A nanobody against the slr1659 superfamily regulator of Nannocystis

The nanobody covered a helical surface on the slr1659 superfamily regulator from Nannocystis sp., where hydrophobic side chains lay between small polar residues and a pair of basic ones. All structures here were computed, and every gain or loss in binding was a prediction rather than a measurement.

Target sequence: MEVRETEAVVRFSPETATVYFSGALRLANVKAYDNVAKLLHAAAAQVGEQPLVLDFKELKFLNSSGITALSLFVVGARKAGKPQLKLVGSKATAWQQKSLANFQMLWKEVPLVIE

Starting nanobody: QVQLQESGGGLVQAGGSLKLSCTASGLDFGDFTTGWFRQIARKKREFVASIGGKDLKTNYLDSVKGRFIISRDDAKNTLYLQMNSLKPEDTAVYYCAAVLPFFNPFIAGNYLYWGQGTQVTVSS

Backbone model:
């Protein structure tokens, strides 16, 4: 499963139970993220009892609408109790420390790994 | 699919009191900062009050401090605004709204969800 935007790709790999974010996500509003949200929900359904990994290591930029869309997914997963989530980010990308910590405010038990 | 609905507006004499309610479907207020804004014709929506989701921290517009009380009943998923010592200057359409907790609650543009508004009119 894959969503391609002009500057970004969001891809789910069932083999690794991981959604990979790459490029720059700067879509105009939260509604414009509907295809990304749909991919996240489909990935969540497919991993079953496995943790779903959200890998941001190749994502250079994520705008406030993207943070909002991902945050709504995190809130929904916490309330449903599934899937468990794991966040992976990069030391090389300064924006990620604050933005990924915001997701932990919504669900404090979610592991965050910075590589 | 998220809907917010205000109620409790109306006409009241200056010095009187009114209690606004806001109910939500498709959203749990405990996960959001929630608040009230008001709008006088042709002006921007003005922040009135907010209450945090889990920390329950409150903020108020300076001109309403001591007169207005924001509260929330999570069991009923309902936000309230108790308005006391009402003045003609409080006349406005009042909106409830919700924002993710890590955004600035004073900024209307940060809010994701809005009700349709309820009119409050304070006569002199």
């Amino acid at each position: 499963m894959e969503v391609r935007e002009t500057e970004a790709v969001v891809r789910f790999s069932p083999e690794t139970a991981t959604v990979y974010f790459s490029g720059a996500l700067r879509l105009a509003n939260v509604k414009a993220y509907d295809n990304v949200a749909k991919l996240l929900h489909a990935a969540a359904a497919q991993v079953g009892e496995q943790p779903l990994v959200l890998d941001f290591k190749e994502l250079k930029f994520l705008n406030s609408s993207g943070i909002t869309a991902l945050s709504l997914f995190v809130v929904g997963a916490r309330k449903a109790g599934k899937p468990q989530l794991k966040l992976v980010g990069s030391k090389a990308t300064a924006w990620q420390q604050k933005s990924l910590a915001n997701f932990q405010m919504l669900w404090k038990e979610v592991p965050l790994v910075i590589e | 699919q998220v809907q917010l609905q205000e109620s409790g507006g109306g006409l009241v004499q200056a010095g009187g009191s009114l209690k606004l309610s806001c109910t939500a479907s498709g959203l749990d207020f405990g996960d959001f900062t929630t608040g009230w804004f008001r709008q006088i014709a042709r002006k921007k929506r003005e922040f009135v009050a907010s209450i945090g989701g889990k920390d329950l921290k409150t903020n108020y517009l300076d001109s309403v401090k001591g007169r207005f009380i924001i509260s929330r009943d999570d069991a009923k998923n309902t936000l309230y605004l108790q308005m006391n010592s009402l003045k003609p200057e409080d006349t406005a359409v009042y909106y409830c709204a919700a924002v993710l907790p890590f955004f600035n609650p004073f900024i209307a543009g940060n809010y994701l969800y809005w009700g349709q508004g309820t009119q409050v009119t304070v006569s002199s």

Residues are numbered sequentially along each chain, without an antibody numbering scheme. At the outset, the nanobody's CDR1 loop met the target's Leu72, Val75, Arg78 and Lys79, while CDR3 reached from Thr68 across to Leu106. Each round introduced mutations into the baseline, the best nanobody up to that point, and was judged against it.

Round 1. Valine in place of Pro101 and tyrosine in place of Phe102, both in CDR3, were predicted to destabilize the complex severely. The proline had rested on the target's Leu106, and the phenylalanine against its Ile67, Asn102, Met105 and Leu106. No reliable binding pose emerged for the variant. A loosened loop or a poorly accommodated hydroxyl could have been responsible, and the pair was discarded.

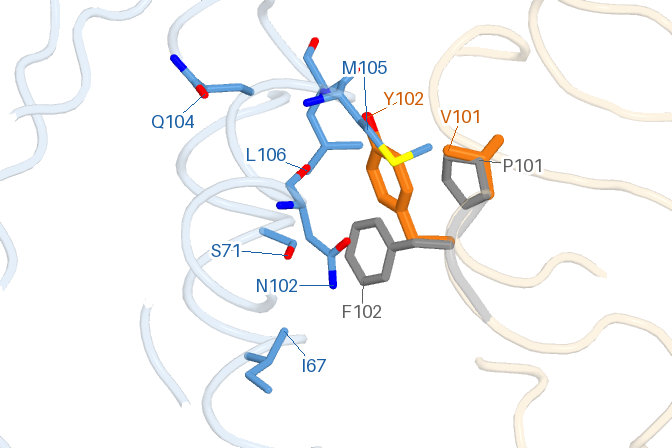
Valine at 101 and tyrosine at 102, overlaid on the earlier pose near target Ile67, Asn102, Met105 and Leu106, with old side chains gray, new ones orange and target residues blue. The close-ups each come from a single predicted structure, whose polar contacts are dashed; only those that persist from model to model count as bonds in the text.

Round 2. Glutamate in place of Gly30 in CDR1, with isoleucine in place of Leu112 in CDR3, was expected to enhance affinity. The glutamate only grazed the target's Lys79, where glycine had made no lasting contact. Isoleucine kept leucine's contact with target Thr68 and added Leu72, suggesting that its branching suited this surface. Either change could have contributed, and both entered the baseline.

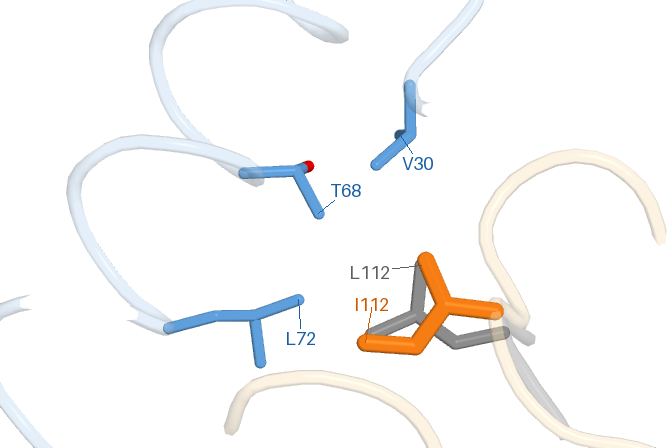
Isoleucine replacing Leu112, beside target Val30, Thr68 and Leu72.

Round 3. Tyrosine in place of Asp28 in CDR1 was predicted to be highly damaging. The aspartate had both lain against the target's Lys79 and formed a salt bridge with it. Tyrosine preserved the touch without the charge pairing, which implied that the negative charge was what counted. Asp28 stayed.

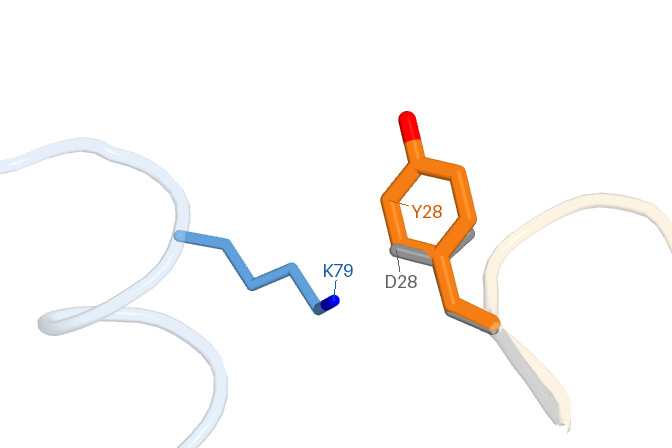
Tyrosine replacing Asp28, next to target Lys79.

Round 4. With arginine in place of Phe103 in CDR3, the complex was predicted to be more stable. Phenylalanine had simply leaned on the target's Ser64. Arginine made hydrogen bonds to the backbone and side chain of Ser64 and to Thr68, while the neighbouring binder Phe102 gained contact with target Ser71. A guanidinium group, with its several donors, appeared to suit this polar patch better than a bare ring, and it was carried forward.

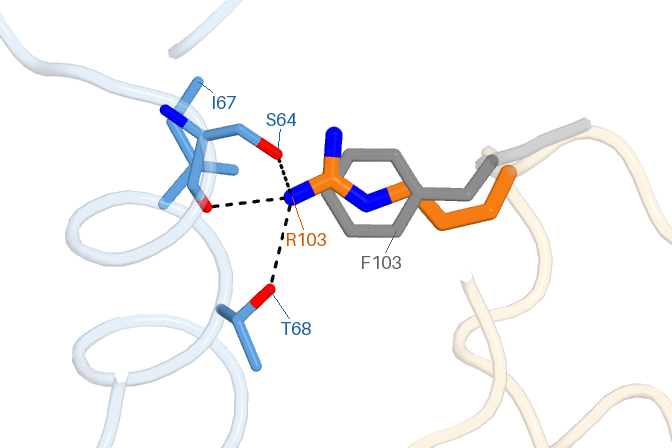
Arginine replacing Phe103, with target Ser64, Ile67 and Thr68.

Round 5. Serine in place of Gly26 and valine in place of Phe32, both in CDR1, were expected to reduce affinity sharply. Position 26 made no sustained contact in either form. Phe32 had covered the target's Leu72 and Val75, whereas valine engaged neither, and the binder's Tyr113 also lost its hold on Leu72. Lost hydrophobic packing was the likelier cause, although the serine was never tested alone. Neither was kept.

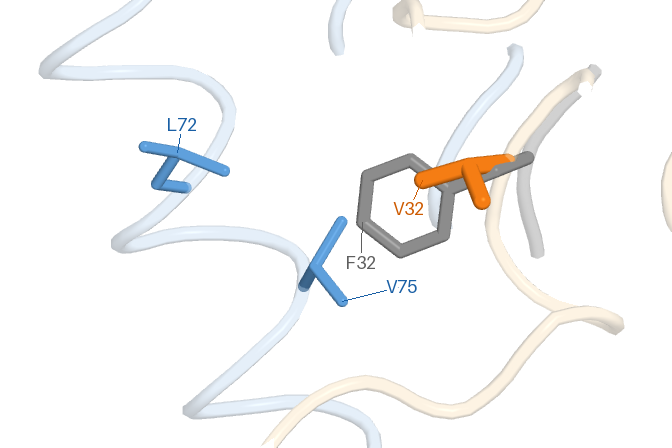
Valine replacing Phe32, opposite target Leu72 and Val75.

Round 6. Arginine in place of Lys54 in CDR2, together with tyrosine in place of Arg103, was predicted to destabilize the complex. Position 54 still held a positive charge near the target's Arg78. Tyrosine retained hydrogen bonds to the Ser64 backbone and Thr68 of the target but lacked the one to the Ser64 side chain, and binder Tyr113 again left Leu72. These losses may have explained the decline, and the baseline stood.

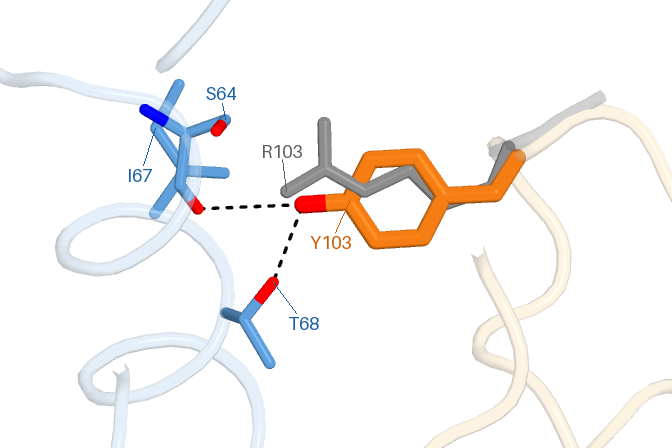
Tyrosine replacing Arg103, near target Ser64, Ile67 and Thr68.

Round 7. Serine in place of Phe102 and threonine in place of Arg103 were predicted to do heavy damage. The variant could not be placed on the target with confidence. Two short side chains had replaced a broadly packed ring and an arginine bonded to target Ser64 and Thr68, and presumably could not cover the same ground. Both were rejected.

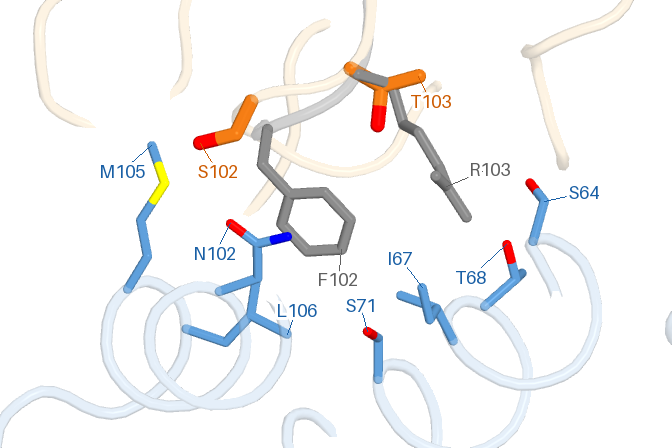
Serine at 102 and threonine at 103, overlaid on the earlier pose among target Ser64, Ile67, Thr68, Ser71, Met105 and Leu106.

Round 8. Proline in place of Ile112 was expected to reduce affinity greatly. It still touched the target's Thr68 but no longer reached Leu72. Since leucine had also missed Leu72, proline may have carried a further cost by constraining the CDR3 backbone and removing an amide hydrogen. Isoleucine was retained.

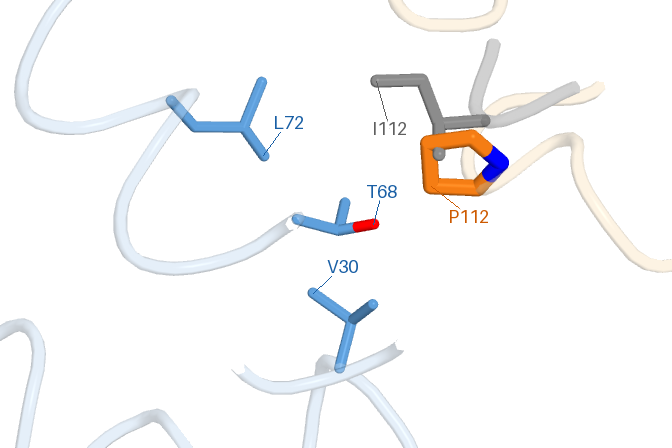
Proline replacing Ile112, beside target Val30, Thr68 and Leu72.

Round 9. Isoleucine in place of Phe102, combined with leucine in place of Ile112, was predicted to be strongly destabilizing. No dependable pose was found. Leucine at 112 had been compatible with a bound pose in the starting nanobody, so suspicion fell mainly on position 102, where hydrophobicity without the flat ring may have been insufficient. The baseline was unchanged.

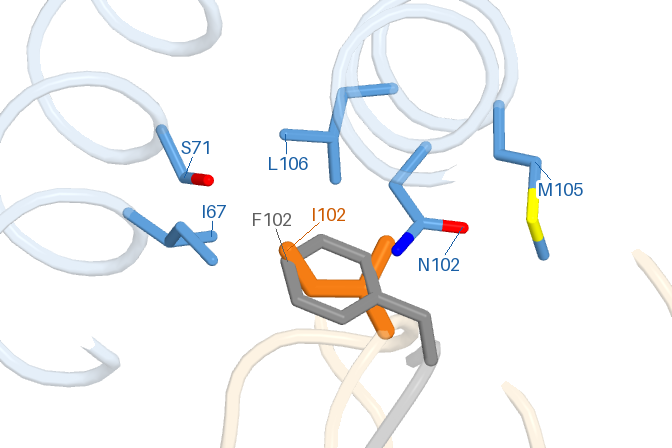
Isoleucine replacing Phe102, with target Ile67, Ser71, Asn102, Met105 and Leu106.

Round 10. Threonine in place of Val99 and proline in place of Ala108, both in CDR3, were predicted to be advantageous. Neither position made a persistent contact with the target before or after, so the contacts offered no explanation. An effect on the shape or stiffness of the loop was conceivable. The two joined the baseline together.

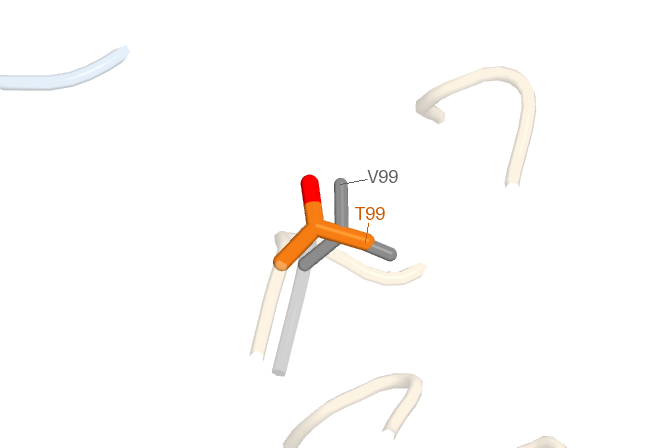
Threonine replacing Val99, with no target residue close enough to be drawn.

Round 11. Leucine in place of Ile112 and serine in place of Tyr113 in CDR3 were expected to lower affinity. Both original residues had pressed on the target's Leu72. Leucine kept only Thr68, serine made no steady contact, and binder Phe102 lost target Ser71. Uncovering the hydrophobic Leu72 was a plausible cause, and the pair was dropped.

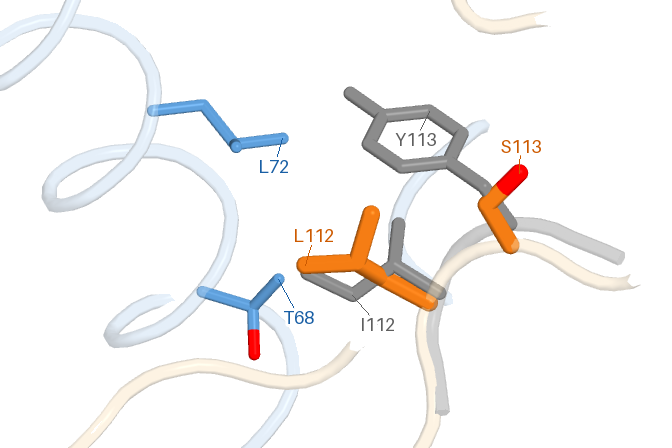
Leucine at 112 and serine at 113, near target Thr68 and Leu72.

Round 12. Arginine in place of Glu30, with alanine in place of Lys54, was predicted to be tolerated, leaving binding about the same. Glu30 by then formed a salt bridge with the target's Lys79, and arginine turned this into a meeting of like charges. Alanine, meanwhile, removed the positive charge near target Arg78. The effects may have cancelled, or both may have been small. The baseline remained.

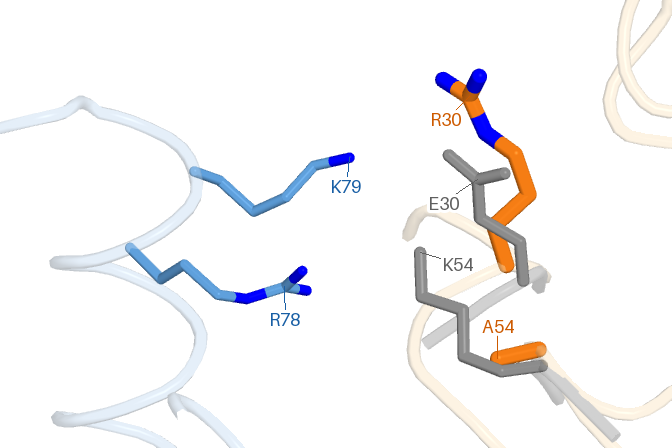
Arginine at 30 and alanine at 54, with target Arg78 and Lys79.

Round 13. Arginine in place of Glu30 and phenylalanine in place of Arg103 were predicted to be damaging. Position 30 again exchanged its salt bridge for a like charge beside the target's Lys79. Phenylalanine, unable to supply arginine's hydrogen bonds, only brushed target Ser64 and Thr68. Binder Phe102 gained contact with target Met105, apparently too little to offset the polar losses. Neither mutation was adopted.

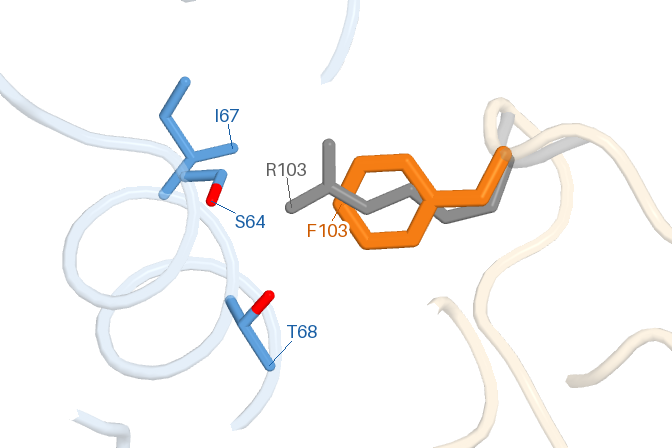
Phenylalanine replacing Arg103, near target Ser64, Ile67 and Thr68.

Round 14. Glutamate in place of Leu100 in CDR3 was expected to cause a steep fall in affinity. Leucine had nestled against the target's Thr68 and Ser71, and without it no credible pose emerged. Although those partners bore hydroxyls, the site seemed to favor nonpolar packing, probably because a carboxylate there would shed water without meeting a countercharge. Leu100 was kept.

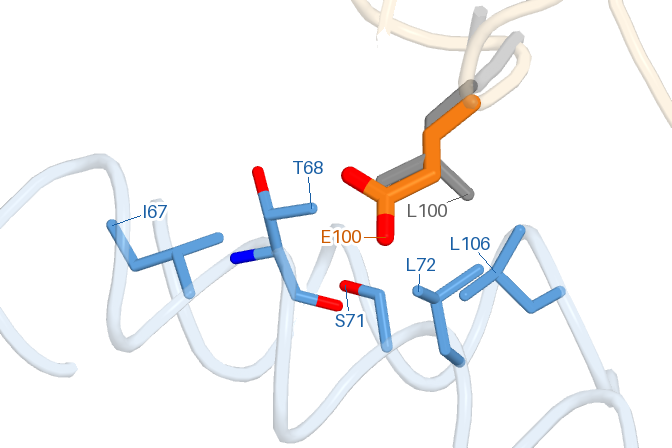
Glutamate replacing Leu100, overlaid on the earlier pose among target Ile67, Thr68, Ser71, Leu72 and Leu106.

Round 15. Lysine in place of Arg103 was predicted to destabilize the complex. It preserved the positive charge and the hydrogen bonds to the target's Ser64 and Thr68 side chains, but lost the bond to the Ser64 backbone. As with tyrosine, only part of the network survived, suggesting that arginine's advantage lay in making all of it at once. Arginine stayed.

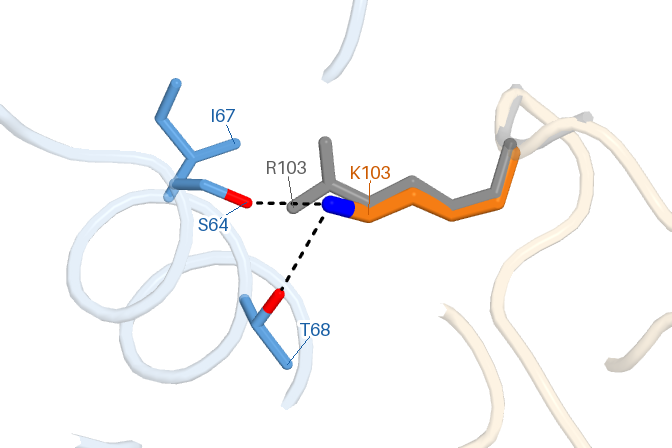
Lysine replacing Arg103, with target Ser64, Ile67 and Thr68.

Round 16. Glutamate in place of Asp31 in CDR1 and aspartate in place of Leu100 were predicted to be very damaging. Asp31 had touched the target's Val75 and formed salt bridges with Arg78 and Lys79, but the variant gave no trustworthy pose. An acid at 100 had already had that effect alone, so little could be inferred about glutamate at 31. Both were discarded.

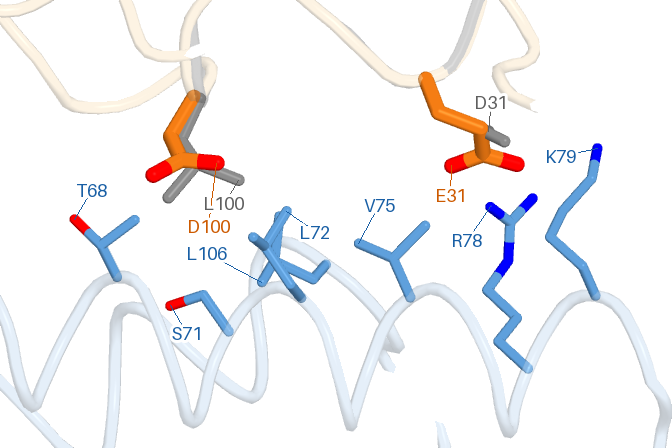
Glutamate at 31 and aspartate at 100, overlaid on the earlier pose by target Thr68, Ser71, Val75, Arg78 and Lys79.

Round 17. Serine in place of Phe102, on its own, was expected to reduce affinity drastically. The ring had contacted the target's Ile67, Ser71, Asn102 and Leu106, and serine yielded no convincing pose. This mutation alone could therefore account for the result of round 7, consistent with the ring serving as an anchor. The baseline was retained.

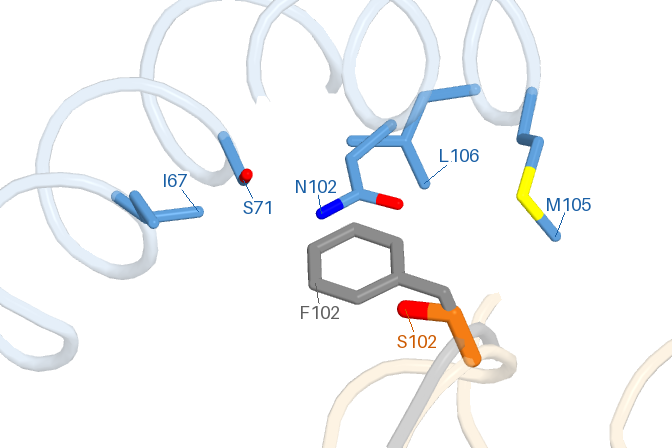
Serine replacing Phe102, among target Ile67, Ser71, Asn102, Met105 and Leu106.

The best design overall was the baseline reached in round 10, carrying Glu30, Thr99, Arg103, Pro108 and Ile112 as its changes from the start. It was predicted to bind far better than the starting nanobody, with a confidently modelled interface.

Final nanobody: QVQLQESGGGLVQAGGSLKLSCTASGLDFEDFTTGWFRQIARKKREFVASIGGKDLKTNYLDSVKGRFIISRDDAKNTLYLQMNSLKPEDTAVYYCAATLPFRNPFIPGNYIYWGQGTQVTVSS

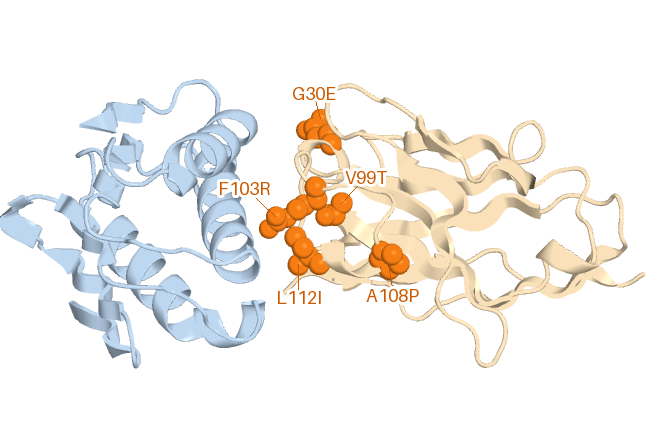
The final complex, with the target pale blue, the nanobody pale orange and side chains that differ from the start as orange spheres.

The predictions favored a hydrophobic centre flanked by two kinds of polar contact. In the centre, they favored the binder's Leu100 against target Thr68 and Ser71, and Phe102 among target Ile67, Ser71, Asn102 and Leu106, with Pro101 alongside. The target's Leu72 was best covered by the binder's Phe32, Ile112 and Tyr113. On one flank, target Ser64 and Thr68 were best matched by the multiple hydrogen bonds of arginine at 103. On the other, target Arg78 and Lys79 called for acidic CDR1 residues, most clearly Asp28, accompanied by Asp31 and Glu30. Thr99 and Pro108 were favored as a pair without touching the target. The predictions argued against an acid at 100, loss of the charge at 28, proline at 112, lysine at 103 and small side chains around target Leu72, and every variant that gave up Phe102 fared far worse.